# Antibody Fv design against a TrkA-C domain

The target is a TrkA-C domain-containing protein from *Thermoanaerobacterium*, possibly just one domain of the full protein. The site spans several strands, their neighbouring loops and a little helix, mixing hydrophobic and charged side chains.

Target sequence: MANVDESDDVAKILFEMPVAVGSFVDGKKLKDIEWPHSCLVVGIKRGGKEIIPKGNTKILAGDYIVLLGNEKDVVDIKNNIRKMTEI

Starting Fv: VH: QVQLQESGPGLVKPSETLSLTCTVSGGSMSNHYWTWIRQPPGKGLEWIGYIFSQAYTNYNPSLKSRVTISVDTSKSQFSLKLSSVTAADTAVYYCATDSYDVKSDDNYFDVWGHGTTVTVSS VL: DIQMTQSPSSVSASVGDRVTITCRASQGIDDTLAWYQQKPGKAPKLLIYAADDLASGVPSRFSGSGSGTDFTLTISSLQPEDFATYYCQQMELTSETFGQGTKVEIK

Here is the predicted structure of the unmutated complex.
């Protein structure tokens, strides 16, 4: 269960993380990945189109994962996501 | 349990802006995709777009230049504005939602409003 | 954009018949497909999600199958209340997402 601050008084930021060929998440379903509690996967960009993320959605190499997080957490979120999306 | 109800003018003049509101009750607006879908008379369903978390939007490319979807959490509402309307925009407009949770069960549009008819006519 | 093509456009069948409706995606969508039933004057109702999972409260005579590009909705024994239009929807991408619909008529 992702726990992005549900209050409107905390700054939120959208950012994208690329998925490398052969990375841990390549070919995995979103529900089978341990996402940081501080972010939400809100989209997946693939080939110029946007995928609506659901638990059964698979990530593929070449995707950009669209994440929403609190601005104060972005560096930590990016570091954790890179461990899964890079080789 | 979330419930949805569309509201807005049933008649809009050509070239003006169609403006609809969907009122959300029975639950929080957090962690939901808030979606607009329309159905012209005698035709199929057409996805218009969604908003997530008050900020993240995606729109049907064929409508993108004319569509704005927004949220007012203080009123538990989300809205559709469609500018420069023509007779082709005459339709029943539905709001719909599904819960967001990428760690658990799959959800598809399982909550819909009742629909509101908008006619574009001089 | 993913085009969703349903066939047939309409079907006329008797109570008790097996009815099969197909939906074909213009590119692979894995299993991210839903089926909806819509009766006149009503909002669509979700029947099947994730290609083959039955939504809550939907009778077991409805079933879905398929993966990739080719999907089917089957009504194993048609009932009078099954007169409706059925739509498939791909939820993989955000572009135009619904099939054109299949009208099921009771003879």
């Amino acid at each position: 269960m992702a726990n992005v601050d549900e209050s409107d008084d905390v700054a939120k930021i959208l950012f994208e993380m690329p998925v490398a060929v052969g990375s841990f998440v390549d070919g995995k379903k979103l529900k089978d990945i341990e996402w940081p509690h501080s972010c939400l996967v809100v989209g997946i960009k693939r080939g110029g189109k946007e995928i609506i993320p659901k638990g059964n959605t698979k990530i593929l190499a070449g995707d950009y994962i669209v994440l929403l997080g609190n601005e104060k957490d972005v560096v930590d979120i990016k570091n954790n996501i890179r461990k899964m999306t890079e080789i | 349990q979330v419930q949805l109800q569309e509201s807005g003018p049933g008649l809009v003049k050509p070239s003006e802006t169609l403006s609809l509101t969907c009122t959300v009750s029975g639950g929080s607006m957090s962690n939901h995709y808030w979606t607009w879908i329309r159905q012209p008379p005698g035709k199929g369903l057409e996805w218009i777009g969604y908003i997530f978390s008050q900020a993240y939007t995606n729109y049907n490319p064929s409508l993108k230049s004319r569509v704005t979807i927004s949220v007012d959490t203080s009123k538990s509402q989300f809205s559709l504005k469609l500018s420069s309307v023509t007779a082709a925009d005459t339709a029943v407009y539905y709001c719909a939602t599904d819960s967001y949770d990428v760690k658990s069960d799959d959800n598809y549009f399982d909550v819909w409003g009742h629909g509101t008819t908008v006619t574009v006519s001089s | 954009d993913i085009q969703m093509t349903q066939s047939p456009s309409s079907v006329s069948a008797s109570v008790g018949d097996r009815v099969t409706i197909t939906c074909r995606a213009s590119q692979g969508i894995d299993d991210t497909l839903a089926w909806y039933q819509q009766k006149p004057g009503k909002a669509p109702k979700l029947l099947i999600y994730a290609a083959d999972d039955l939504a809550s409260g939907v009778p077991s005579r409805f079933s879905g199958s398929g993966s990739g590009t080719d999907f089917t909705l089957t009504i194993s024994s048609l009932q009078p209340e099954d007169f409706a239009t059925y739509y498939c929807q791909q939820m993989e991408l955000t572009s135009e997402t619904f099939g054109q619909g299949t009208k099921v008529e009771i003879k």

Numbering runs sequentially along each chain, without an antibody numbering scheme. Residues marked heavy-chain or light-chain belong to the binder, and their contact partners belong to the target. Every structure and effect here is computed, and no binding has been measured.

## 1. Heavy-chain H32R/K103Y

What H32R/K103Y does is boost predicted binding, and it becomes the current lead. Heavy-chain K103, in CDR-H3, hydrogen-bonds to the I33 backbone. Tyrosine keeps that bond, adds one to the W35 backbone and packs against K31 and W35. Position 32 has no steady contact either way, so the ring is the likelier contributor, although contacts also shift elsewhere.

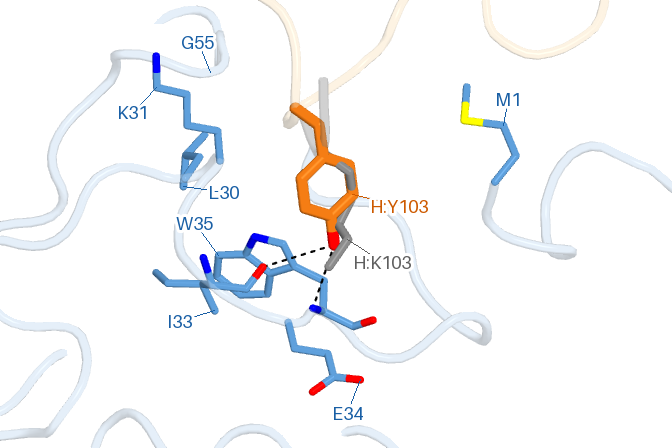
Heavy-chain K103Y near target K31, I33 and W35, with the old side chain gray, the new one orange and the target blue. Only one of the repeated predictions is pictured each time, with dashes for its possible hydrogen bonds; the discussion ignores those that don't recur across predictions.

## 2. Heavy-chain V102A, light-chain L93N

The V102A/L93N mutant is predicted to bind far less tightly than the current lead, and no reliable pose emerges. In the lead, heavy-chain V102 rests on L30, and light-chain L93 on K49 and I51. Both mutations remove hydrophobic surface, so either could be responsible.

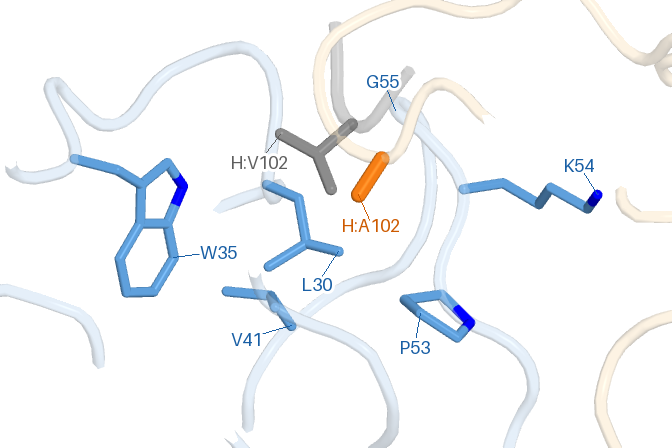
Heavy-chain V102A near target L30, W35 and P53.

## 3. Heavy-chain V102D, light-chain T94K

V102D/T94K classifies as strongly affinity-reducing in the model, which cannot place it with confidence. Heavy-chain V102 covers L30, while light-chain T94 pairs backbones with E50 and packs on E50 and I52. Charged replacements probably sit poorly beside these aliphatic surfaces.

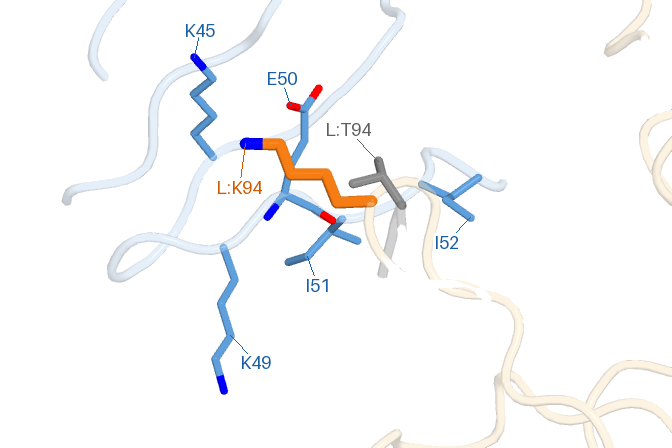
Light-chain T94K, laid onto the earlier design's pose, near target E50, I51 and I52.

## 4. Heavy-chain Y33D/Y100F

Y33D/Y100F sharply reduces predicted binding and leaves the pose uncertain. Heavy-chain Y100 lies on L40 and V41 and hydrogen-bonds to the V41 backbone, but phenylalanine has no hydroxyl to offer. Heavy-chain Y33 only grazes V42, I52 and P53, though aspartate would put a charge beside that nonpolar patch.

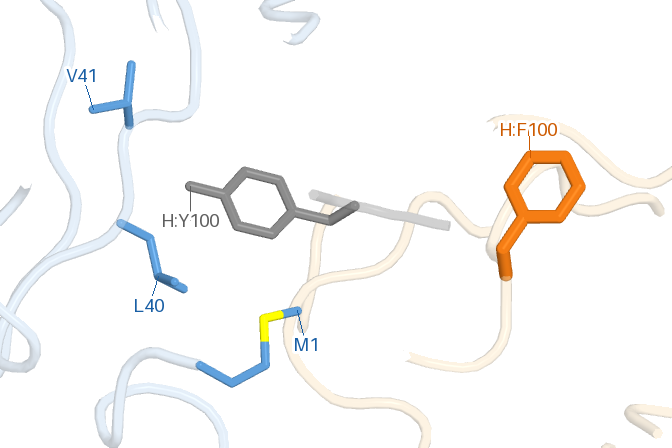
Heavy-chain Y100F, laid onto the earlier design's pose, near target L40 and V41.

## 5. Heavy-chain Y100K/S104T

This variant is expected to bind much more weakly than the current lead. Heavy-chain K100 holds none of the tyrosine's contacts with L40 and V41, whereas T104 keeps serine's backbone bond to G55. That points to the lost tyrosine, though heavy-chain bonds to D5 and K12 also disappear.

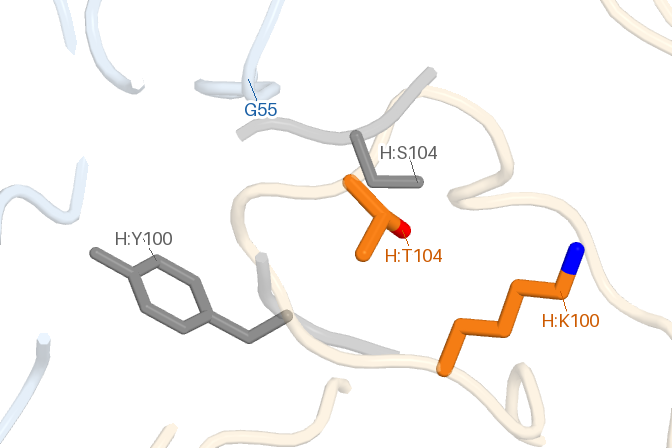
Heavy-chain Y100K/S104T near target G55, with the old binder laid onto the new pose.

## 6. Light-chain D31L/E96Q

D31L/E96Q classifies as affinity-enhancing in the prediction and becomes the current lead. Light-chain position 31 has no steady contact before or after, Q96 packs on I52 as glutamate did, and light-chain T32 gains packing on K54. A neutral amide may be easier to bury against isoleucine, but the contacts explain little.

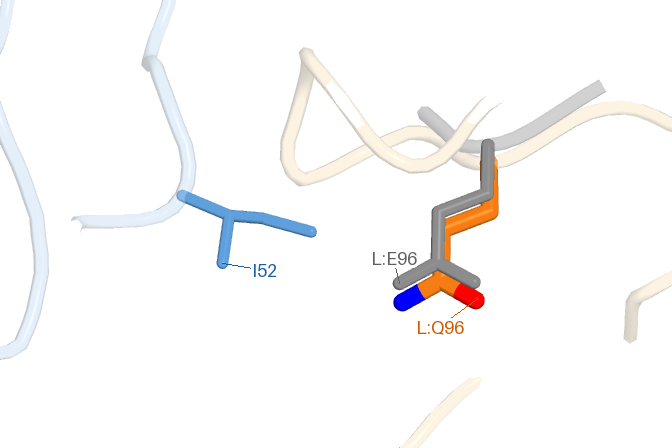
Light-chain E96Q beside target I52.

## 7. Heavy-chain N31G/F52W

What N31G/F52W does is cut predicted binding steeply. The backbone bond from heavy-chain position 31 to D5 is lost. In CDR-H2, tryptophan stays on L40 and V42 but trades L68 for P53. Heavy-chain S53 loses its bond to K12, and Y100 and V102 lose packing, suggesting that the pair unsettles the wider fit.

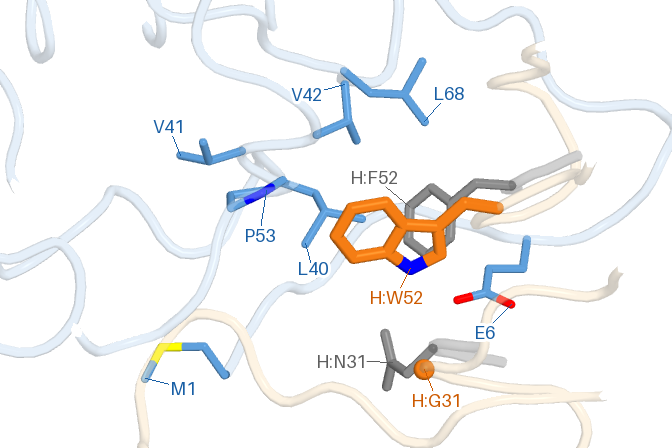
Heavy-chain N31G/F52W near target E6, L40, V42, P53 and L68.

## 8. Heavy-chain D105Y/N107L

The D105Y/N107L mutant is predicted to bind less tightly than the current lead. Heavy-chain D105 forms a salt bridge with K31 and hydrogen-bonds to G55 and N56, while N107 packs on K54. Their replacements merely brush K54 and I52, respectively. This lysine-bearing loop region seems to prefer compact polar partners.

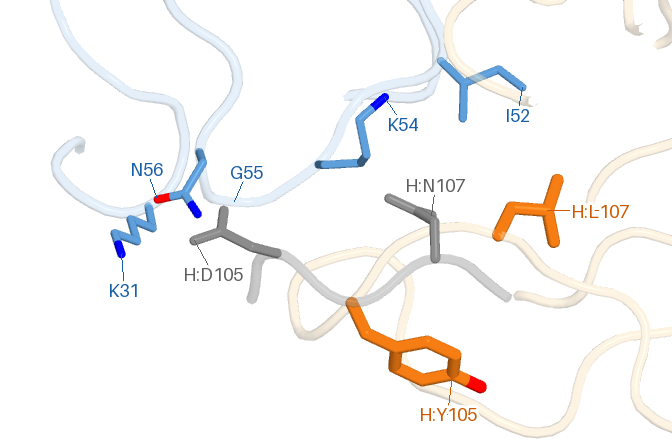
Heavy-chain D105Y/N107L near target K31, I52, K54, G55 and N56.

## 9. Heavy-chain S53G/N58Y

The model classes S53G/N58Y as affinity-reducing. Heavy-chain S53 hydrogen-bonds to D5 and K12, and glycine keeps neither link. Heavy-chain Y58 packs on E50, which asparagine hardly reached, but this apparently cannot offset the lost polar contacts.

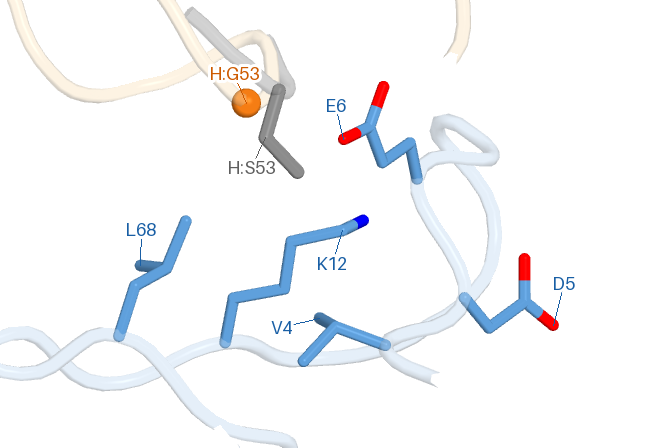
Heavy-chain S53G near target D5, E6, K12 and L68.

## 10. Heavy-chain R32H/Y103K

R32H/Y103K, which restores both starting residues, lowers predicted binding. Heavy-chain K103 only skims K31 and G55, giving up tyrosine's packing on K31 and W35 and its bonds to the I33 and W35 backbones. Position 32 loses a faint touch on D5. This supports the first pair without separating its members.

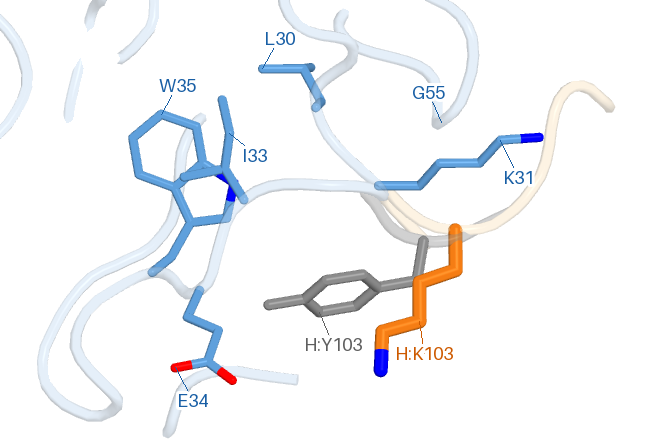
Heavy-chain Y103K near target K31, I33, W35 and G55.

## 11. Heavy-chain A55I, light-chain T94V

The A55I/T94V mutant is predicted to bind more tightly than the current lead and replaces it. Heavy-chain A55 scarcely reaches the target, whereas isoleucine packs on K12, I13, L14 and L68, plausibly filling a hydrophobic gap. Light-chain V94 gives up a hydrogen bond to the E50 backbone but keeps the backbone pairing and the packing on E50 and I52. The threonine hydroxyl therefore looks dispensable.

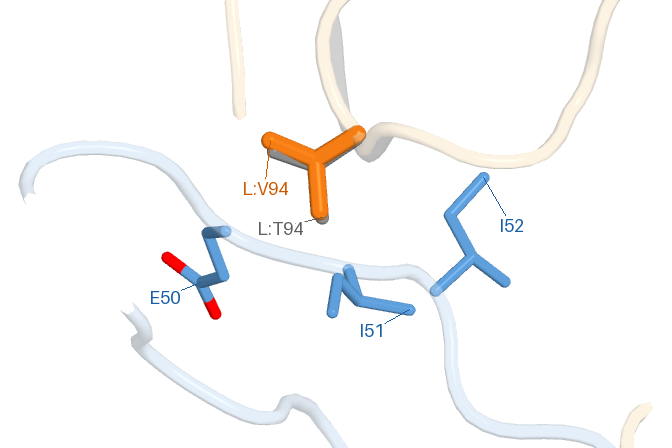
Light-chain T94V near target E50, I51 and I52.

## 12. Heavy-chain Y33F/Y100S

What Y33F/Y100S does is reduce predicted binding. Heavy-chain F33 remains peripheral, and S100 has no steady contact. Heavy-chain V102 and Y103 pick up the vacated L40 and V41, but contacts with K12, L30 and L68 are lost elsewhere. Serine's hydroxyl apparently cannot stand in for tyrosine's reach and ring.

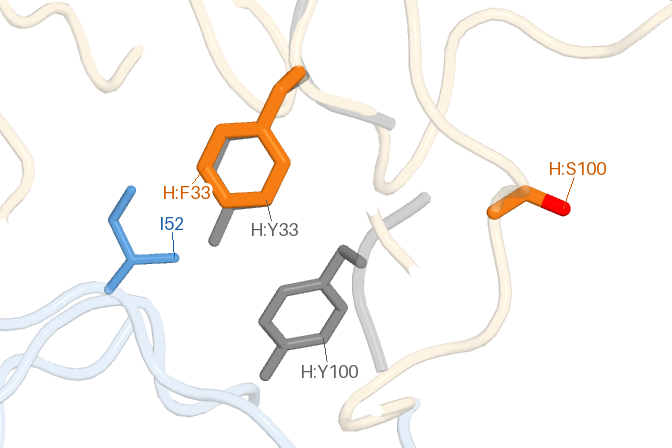
Heavy-chain Y33F/Y100S near target I52, with the old binder laid onto the new pose.

## 13. Heavy-chain Y56F/V102E

This variant is expected to bind far less tightly than the current lead. Heavy-chain F56 stays on L14 and V42 but loses V66 and the hydrogen bond to E50. Heavy-chain E102 keeps valine's backbone bond to G55 without its packing on L30 and P53. Heavy-chain D72 also comes close to D8, a possible repulsion.

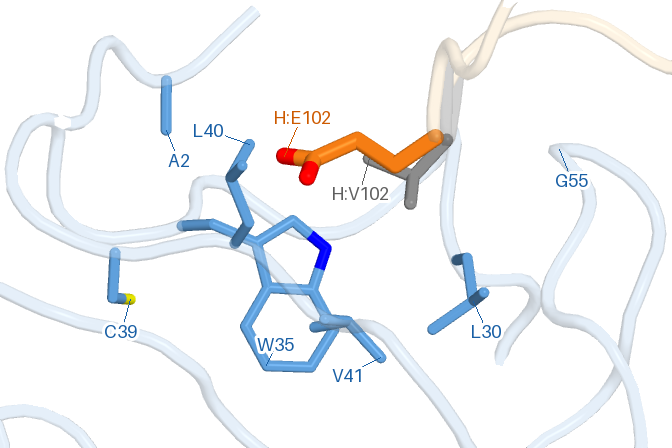
Heavy-chain V102E near target L30, W35, L40 and G55.

## 14. Heavy-chain D101P, light-chain Q96F

D101P/Q96F classifies as strongly affinity-reducing in the prediction. Heavy-chain position 101 loses only a slight touch on G55, and light-chain F96 still packs on I52, so direct contacts explain little. Proline may reshape CDR-H3, or phenylalanine may crowd the interface. Farther away, heavy-chain S53 and I55 both lose their hold on K12.

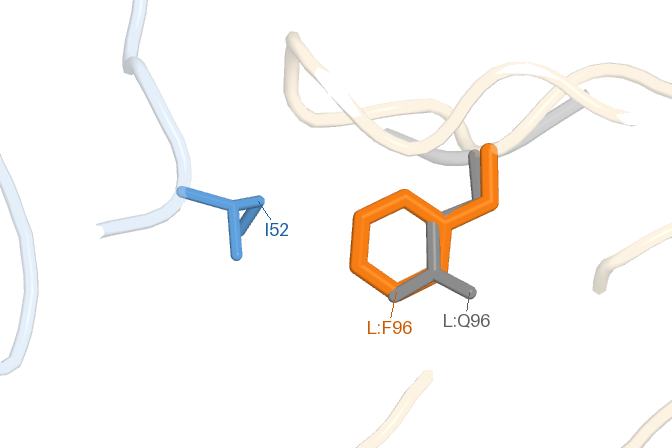
Light-chain Q96F beside target I52.

## 15. Heavy-chain I55V/Y103I

I55V/Y103I weakens predicted binding. Heavy-chain V55 retains L14 but no longer packs on K12, I13 or L68. Heavy-chain I103 just grazes K31, losing W35 and the bonds to the target backbone. Both replacements are hydrophobic, so reach and hydrogen bonding probably matter too.

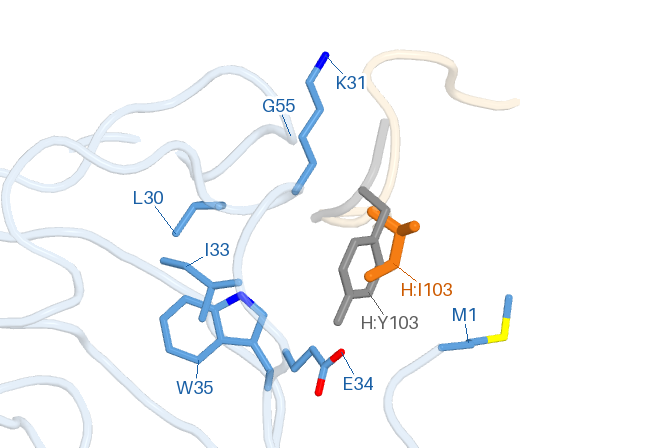
Heavy-chain Y103I near target K31, I33 and W35.

## 16. Heavy-chain N31L/F52P

The N31L/F52P mutant is predicted to bind much less tightly than the current lead. Heavy-chain L31 loses the backbone bond to D5 and makes only glancing contacts. Heavy-chain P52 keeps V42 but leaves L40, and neighbouring S53 loses its bond to K12. Proline may be too small here or may distort CDR-H2.

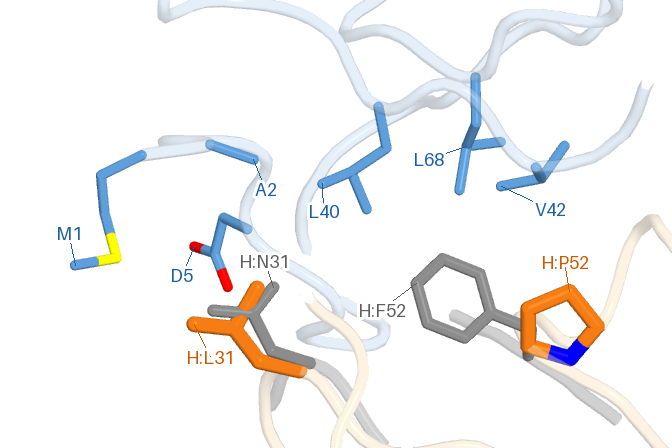
Heavy-chain N31L/F52P near target D5, L40, V42 and L68.

## What the predictions favor

The best design is mutant 11, carrying heavy-chain H32R/A55I/K103Y and light-chain D31L/T94V/E96Q. Its predicted binding is far better than the starting Fv's, and its interface is modelled with confidence.

Final Fv: VH: QVQLQESGPGLVKPSETLSLTCTVSGGSMSNRYWTWIRQPPGKGLEWIGYIFSQIYTNYNPSLKSRVTISVDTSKSQFSLKLSSVTAADTAVYYCATDSYDVYSDDNYFDVWGHGTTVTVSS VL: DIQMTQSPSSVSASVGDRVTITCRASQGIDLTLAWYQQKPGKAPKLLIYAADDLASGVPSRFSGSGSGTDFTLTISSLQPEDFATYYCQQMELVSQTFGQGTKVEIK

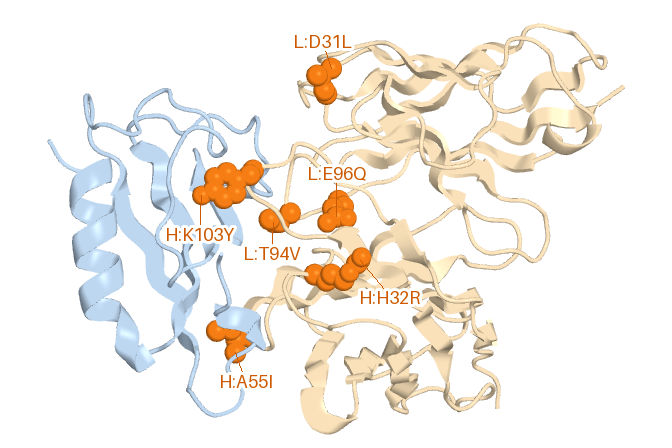
The final complex, with the target pale blue, the binder pale orange and side chains that differ from the start as orange spheres.

Because mutations come in pairs, single-position preferences are inferences. The predictions favor covering the target's L14, L40, V42 and L68 with heavy-chain F52, I55 and Y56, the last also bonding to E50. In CDR-H3 they favor tyrosines at 100 and 103, which both pack and hydrogen-bond to the target backbone, and valine at 102 against L30 and P53.

Polar target residues are best met by small polar ones: heavy-chain N31 at D5, S53 at D5 and K12, D105 at K31 and N56, and N107 at K54. Along the target's K49 to I52, the model favors uncharged light-chain L93, V94 and Q96, with backbone pairing to E50.

The changes to avoid are charges against hydrophobic patches, loss of the interface tyrosines' rings or hydroxyls, shorter side chains at heavy-chain 55 or 102, and the tested prolines. Extra bulk looks useful where there is room, as at heavy-chain 55, and risky at heavy-chain 52 or 105 and light-chain 96.